Designing a minibinder against a four helix bundle protein from Microvirga

The binder covers a mostly helical surface of its target, a four helix bundle protein from Microvirga. Phenylalanine and methionine side chains lie there among serines and charged groups, many of them acidic, next to a loop bearing leucine, tyrosine and serine.

Target sequence: MSSETIIRQEIRDSLGFVRSMIDHYSGLYSGENLTRDVLRFCDEMTTCEEPNYRLREARRIVEERCRQLAQATDRFAQRDPASIAALRAQAVAAIDMFQDAAFEWRKSRRAIPSSGHLLRRKSL

The 64-residue binder meets this surface chiefly through its first helix and third strand.

Starting binder sequence: ETYGSVRLIRMERDGDIATATFRDEKTGKTATLPVSVKGYSAPRARTLIARYGPRFASSMIAEQ

All structures and outcomes here come from computation, and none from laboratory measurement. Each step makes one or more replacements in the reference, meaning the best binder so far, and they carry forward only if they are predicted to boost binding.

1. What does Y52E, in the binder's helix, do? Result: It is predicted to diminish binding greatly. Binder Tyr52 rests against target Asp13, Ser14, Phe17 and Phe41. Glutamate still reaches the phenylalanines and hydrogen-bonds to Ser14, but loses Asp13. A charged group is probably a poor substitute for a broad ring on this partly aromatic, partly acidic patch.

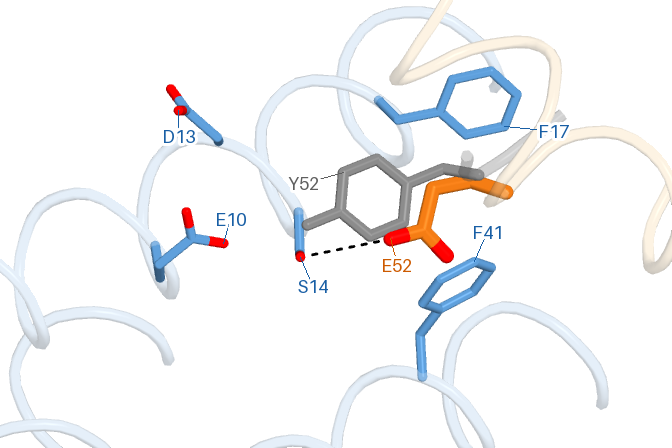
Y52E is shown with the old side chain in gray, the new one in orange, and target Glu10, Asp13, Ser14, Phe17 and Phe41 in blue. In every panel, a dashed line is a polar contact in that particular model; only those that persist from model to model count as bonds in the text.

2. How does T32Y+S36H+R55V+S59F, spanning the third strand and helix, fare? Result: The predicted effect is strongly negative. In the reference, binder Ser36 hydrogen-bonds to target Ser20, binder Arg55 forms a salt bridge with target Glu44, and binder Ser59 hydrogen-bonds to target Arg36 and Asp37. The variant cannot be placed reliably. Losing polar partners may matter, but no replacement can be singled out.

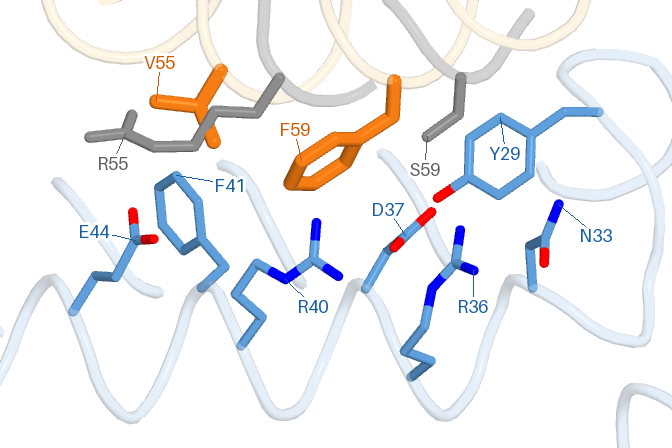
S59F and R55V appear with target Asn33, Arg36, Asp37, Phe41 and Glu44.

3. What follows from S36P+Y52N+M60F+E63V? Result: The set is predicted to diminish binding sharply. It removes the ring of binder Tyr52 and alters binder Met60 and Glu63, which meet the target loop from Leu28 to Ser30. Proline also takes a backbone hydrogen-bond donor from the strand. Any of these could contribute, and the new binding arrangement is uncertain.

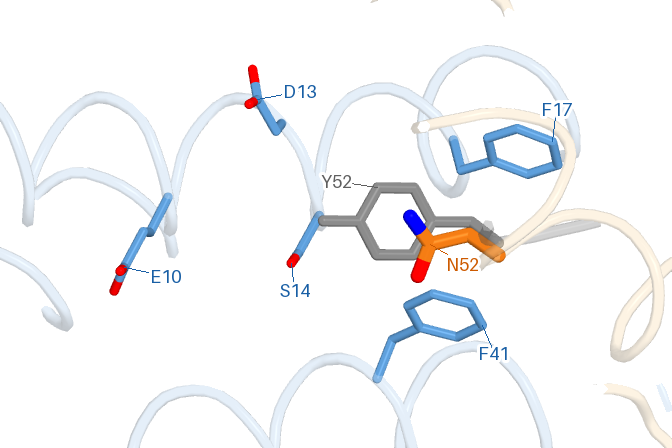
Y52N is drawn among target Glu10, Asp13, Ser14, Phe17 and Phe41.

4. What happens with I17M+L33I+L48I+I49M, all exchanges among hydrophobic residues? Result: A large negative effect is predicted. The new side chains keep their respective target partners, His24, Met21, Asp13 and Phe17. Elsewhere, binder Tyr52 loses touch with target Asp13, while binder Tyr3 gains a hydrogen bond to target Arg40. These small shifts do not explain so large a loss.

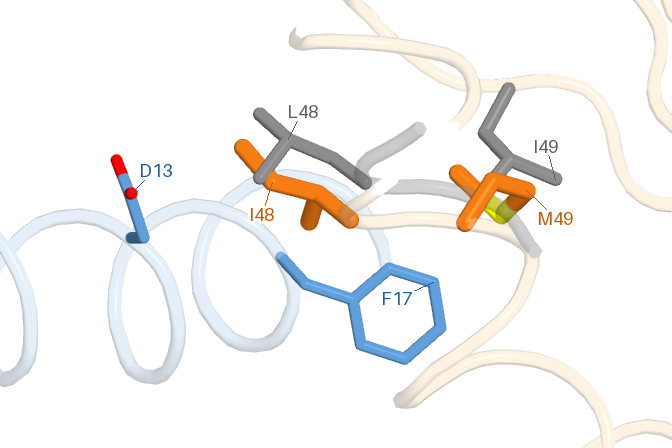
L48I and I49M are shown beside target Asp13 and Phe17.

5. How does F56L, in the helix, affect the design? Result: It is predicted to diminish binding severely. Binder Phe56 sits at the heart of the site, among target Phe17, Met21, Tyr29, Asp37, Val38 and Phe41. With leucine, no dependable complex emerges. Since leucine is also hydrophobic, the size and flat shape of the ring appear to be what this pocket needs.

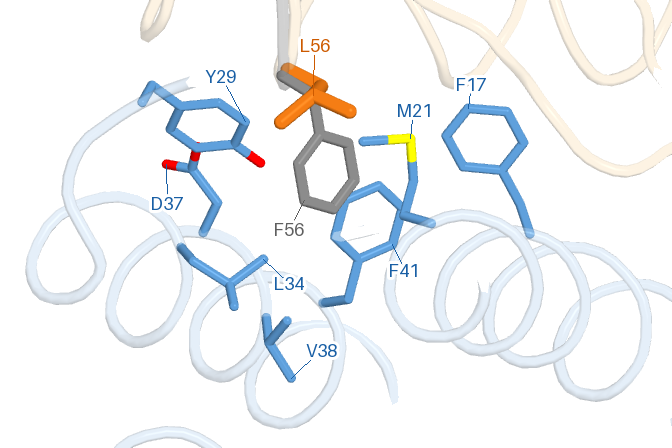
F56L is laid onto the earlier design's pose, amid target Phe17, Met21, Tyr29, Val38 and Phe41.

6. What comes of I49L+Y52L+G53A+R55H, all in the helix? Result: The predicted effect is negative and large. In the reference, binder Ile49 and Tyr52 lean on target Phe17, which binder Gly53 only grazes, and binder Arg55 pairs with target Glu44. The variant's position is unresolved. Reshaping this helix face may spoil its fit, though the individual effects cannot be separated.

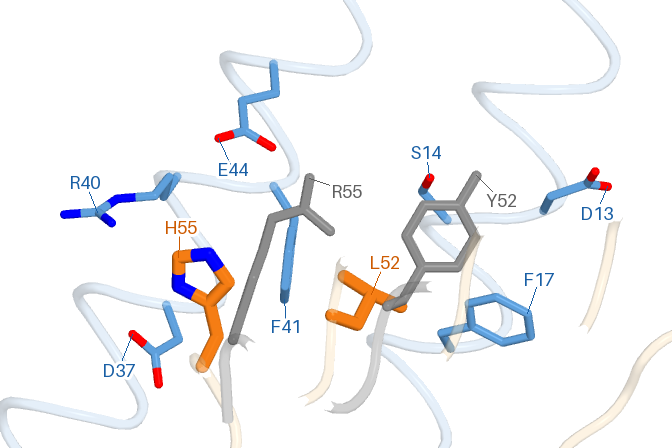
Y52L and R55H appear with target Asp13, Phe17, Phe41 and Glu44.

7. What does E63K, near the binder's C terminus, do? Result: This charge reversal is predicted to diminish binding greatly. Binder Glu63 hydrogen-bonds to target Ser30, including its backbone, and Asn33. Lysine instead bonds to the backbone of target Leu28 and lies against Tyr29. Its amine cannot accept hydrogen bonds as a carboxylate does, which probably outweighs a new salt bridge from binder Arg51 to target Glu10.

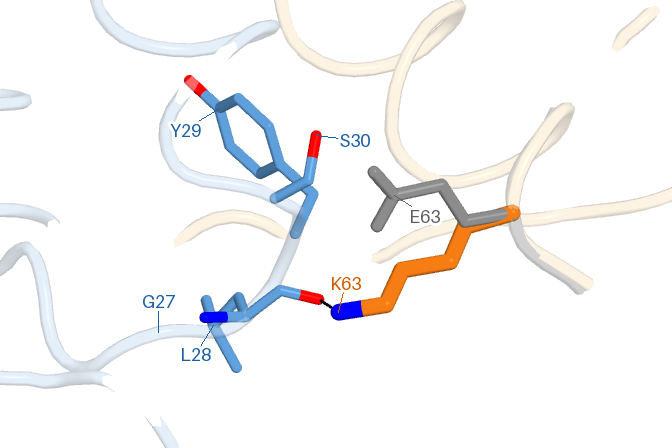
E63K is shown near target Leu28, Tyr29 and Ser30, with the old binder laid onto the new pose.

8. How does the design respond to E1D+Y52L+S59R+E63F? Result: A strongly negative effect is predicted. Binder Glu1, in a loop, has no lasting target contact, but the other replacements remove the binder's Tyr52 ring and the hydrogen-bonding groups of its Ser59 and Glu63. With no trustworthy structure for the variant, their shares in the loss remain unknown.

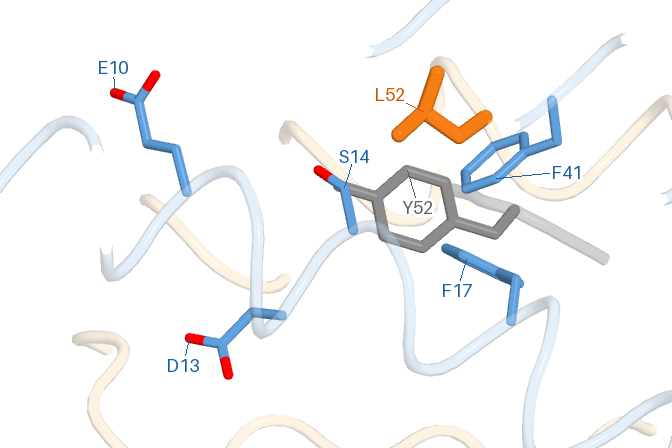
Y52L is drawn with target Glu10, Asp13, Ser14, Phe17 and Phe41.

9. What is the effect of S59H, in the helix? Result: It is predicted to diminish binding sharply. Binder Ser59 hydrogen-bonds to target Arg36 and Asp37. Histidine keeps the Asp37 bond and reaches target Tyr29, but gives up Arg36. Binder Tyr52 and Phe56 also lose contact with target Asp13 and Val38, respectively, suggesting that the larger side chain disturbs how the helix sits.

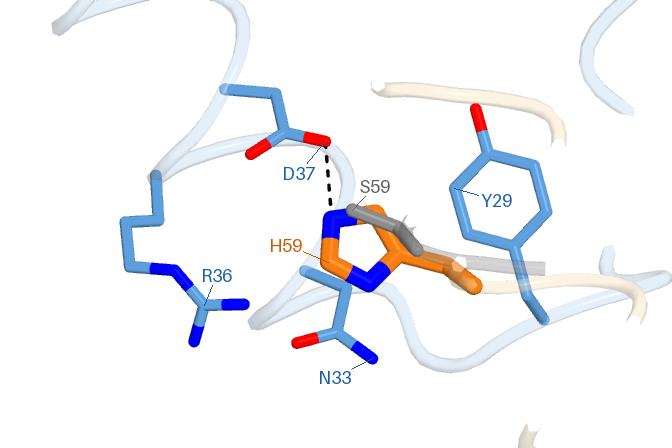
S59H appears beside target Tyr29, Asn33, Arg36 and Asp37.

10. What happens with V35I, in the third strand? Result: It is predicted to boost binding, and this variant becomes the reference. Binder Val35 touches target Ser20 and Met21. Isoleucine, one carbon larger, keeps both and extends to target Phe17, probably filling hydrophobic space more fully. A salt bridge also appears between binder Arg51 and target Glu10, though it accompanies a loss in step 7.

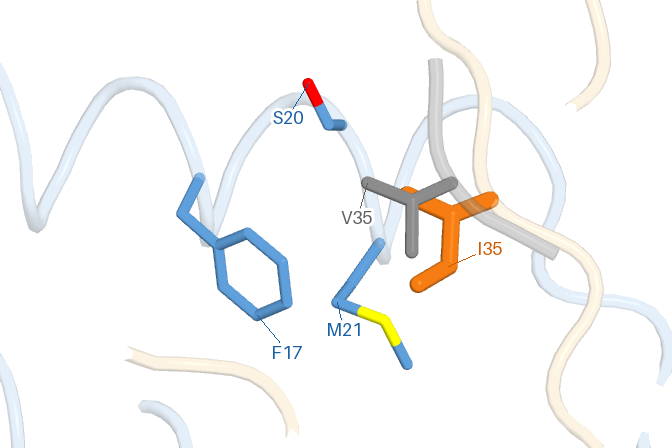
V35I is shown with target Phe17, Ser20 and Met21.

11. How does I17V+L33G+G53V+F56V fare? Result: The predicted effect is heavily negative. Glycine strips away the binder side chain that lies on target Met21 from position 33, and valine adds bulk at binder position 53, close to target Phe17. The binder's Phe56 ring goes too, which step 5 suggests could be enough alone. No reliable placement is available to check this.

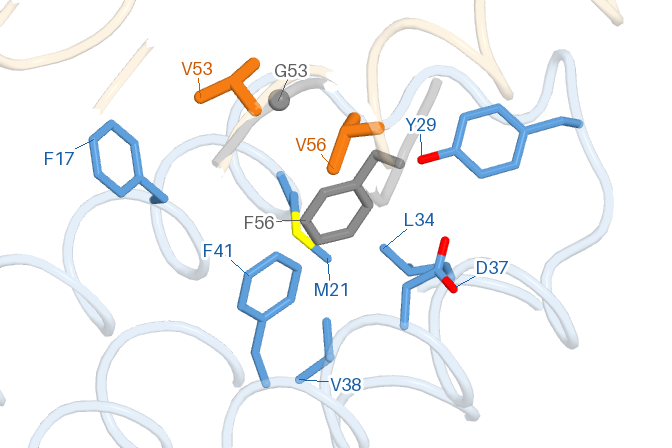
F56V and G53V are drawn among target Phe17, Met21, Tyr29, Val38 and Phe41.

12. What follows from I35Q+Y40D+R44W+Y52L? Result: Together they are predicted to diminish binding greatly. The binder trades hydrophobic Ile35 for a polar residue, gains an acid in a loop that skims target Phe17, and loses both its Tyr52 ring and the Arg44 charge that pairs with target Asp13. Each is a plausible cost, but the modelled complex is too uncertain to tell.

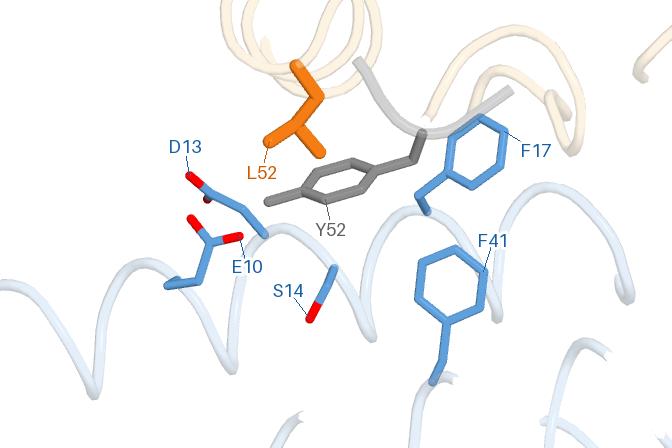
Y52L is laid onto the earlier design's pose, next to target Asp13, Ser14, Phe17 and Phe41.

13. What comes of Y3E+I9V+R44K+T47E? Result: The predicted effect is positive, and all four join V35I in the reference. Binder Lys44 preserves the salt bridge that arginine makes with target Asp13, while binder Glu3 and Val9 have no persistent target contact. Binder Glu47 comes near the similarly charged Asp13, and binder Tyr52 loses a hydrogen bond to target Glu10. The contacts do not explain the gain.

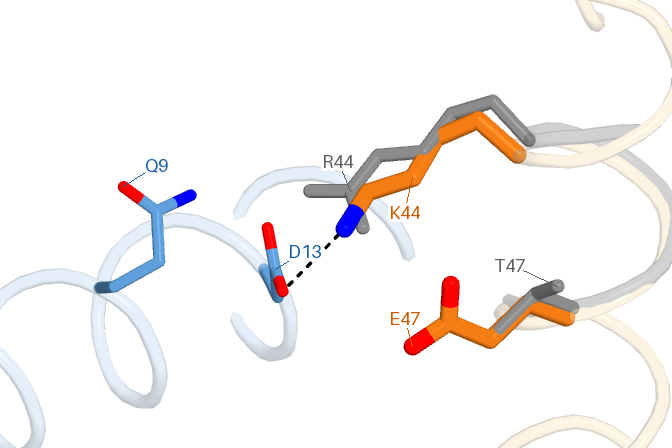
R44K and T47E appear with target Gln9 and Asp13.

14. What does E63T do? Result: It is predicted to diminish binding. Binder Glu63 lies along target Tyr29 and Ser30 and hydrogen-bonds to Ser30 and Asn33, whereas threonine merely brushes Asn33. Taken with the lysine in step 7, this suggests that the position needs both reach and a hydrogen-bond acceptor at its tip.

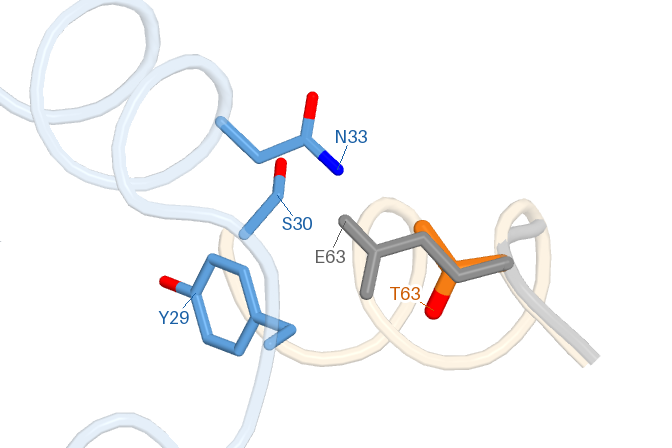
E63T is shown beside target Tyr29, Ser30 and Asn33.

15. How does I49F, in the helix, affect the design? Result: A negative effect is predicted. Both isoleucine and phenylalanine rest on target Phe17, so the ring finds no new partner, and binder Ser36 loses its close packing with target Ser20. The extra bulk may nudge the strand out of position.

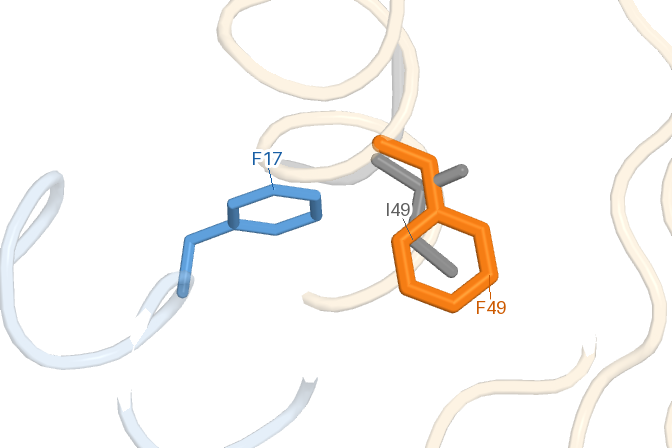
I49F is drawn with target Phe17.

16. What is the effect of S36D, in the third strand? Result: This replacement is predicted to diminish binding. In the reference, binder Ser36 hydrogen-bonds to target Ser20 and Asp23. Aspartate retains some bonding to Ser20 but loses the link between their backbones, along with the bond to Asp23. It now places a negative charge near that acid, so repulsion is a likely cause.

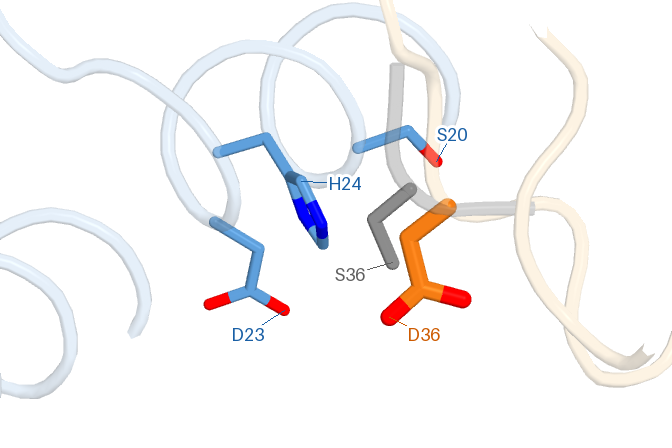
S36D appears near target Ser20, Asp23 and His24.

17. How does the design respond to S36L+L48Y+Y52W+E63W? Result: The predicted effect is strongly negative. Every side chain grows, including binder Leu48 and Tyr52 over target Asp13, and the polar groups of binder Ser36 and Glu63 disappear. Crowding and lost hydrogen bonds are both possible, but the variant has no well-defined position on the target.

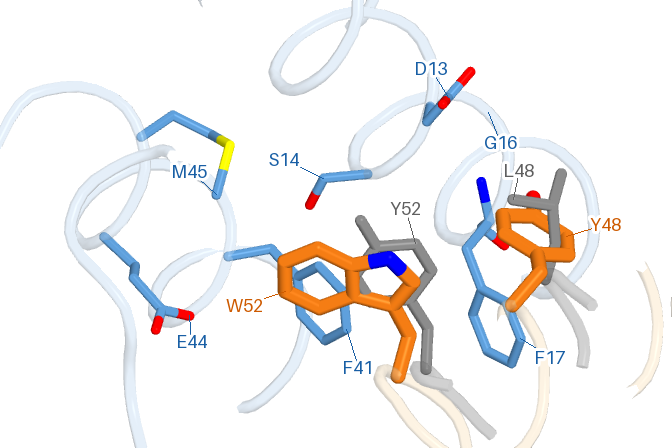
Y52W and L48Y are shown with target Asp13, Ser14, Phe17 and Phe41.

18. What happens with S36N+Y40F+K44L+S59A? Result: The combination is predicted to diminish binding severely. Leucine cannot keep binder Lys44's salt bridge to target Asp13, and alanine lacks the hydroxyl of binder Ser59, the partner of target Arg36 and Asp37. The other replacements fall near target Ser20. No credible arrangement emerges although binder Tyr52 and Phe56 remain, suggesting that those rings alone are insufficient.

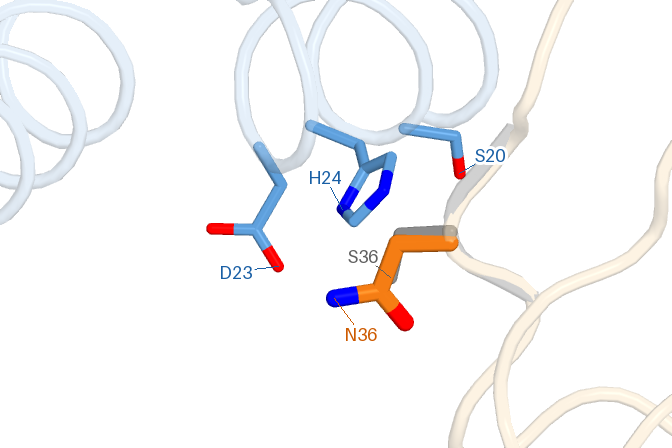
S36N is laid onto the earlier design's pose, beside target Ser20, Asp23 and His24.

The best design overall is the reference from step 13, which carries Y3E+I9V+V35I+R44K+T47E. It is predicted to bind better than the starting binder, and its interface is modelled with confidence.

Final binder sequence: ETEGSVRLVRMERDGDIATATFRDEKTGKTATLPISVKGYSAPKARELIARYGPRFASSMIAEQ

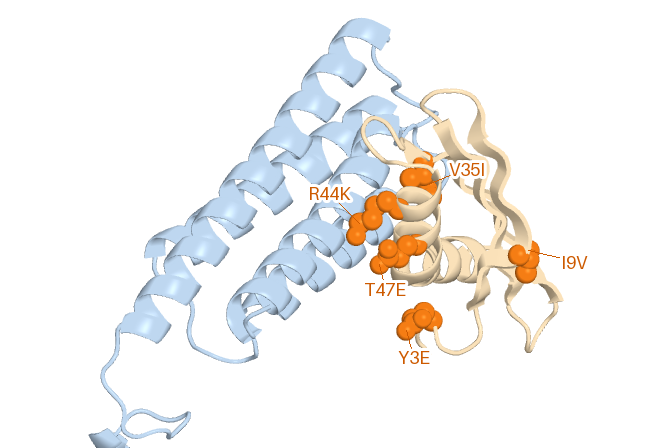
The whole final complex shows the target in pale blue and the binder in pale orange, with side chains that differ from the start as orange spheres.

What does this target want from a binder? The predictions favor an aromatic center, with binder Phe56 in the pocket lined by target Phe17, Met21, Tyr29, Val38 and Phe41, and binder Tyr52 alongside it. Around target Phe17 they favor well-fitted aliphatic side chains: isoleucine over valine at binder position 35, and over phenylalanine at 49.

At the rim, they favor polar groups of matching size and chemistry. Serine suits binder position 36, facing target Ser20 and Asp23, and binder position 59, facing target Arg36 and Asp37, while binder Glu63 reaches target Ser30 and Asn33. The best design also keeps positive charges at binder positions 44 and 55, opposite target Asp13 and Glu44, though neither position is tested alone.

The predictions argue against shrinking binder Phe56, putting an acid at binder position 36 or 52, adding bulk at 49 or 59, and shortening binder Glu63 or reversing its charge. They also call for caution with several hydrophobic exchanges at once, even when each residue keeps its partner.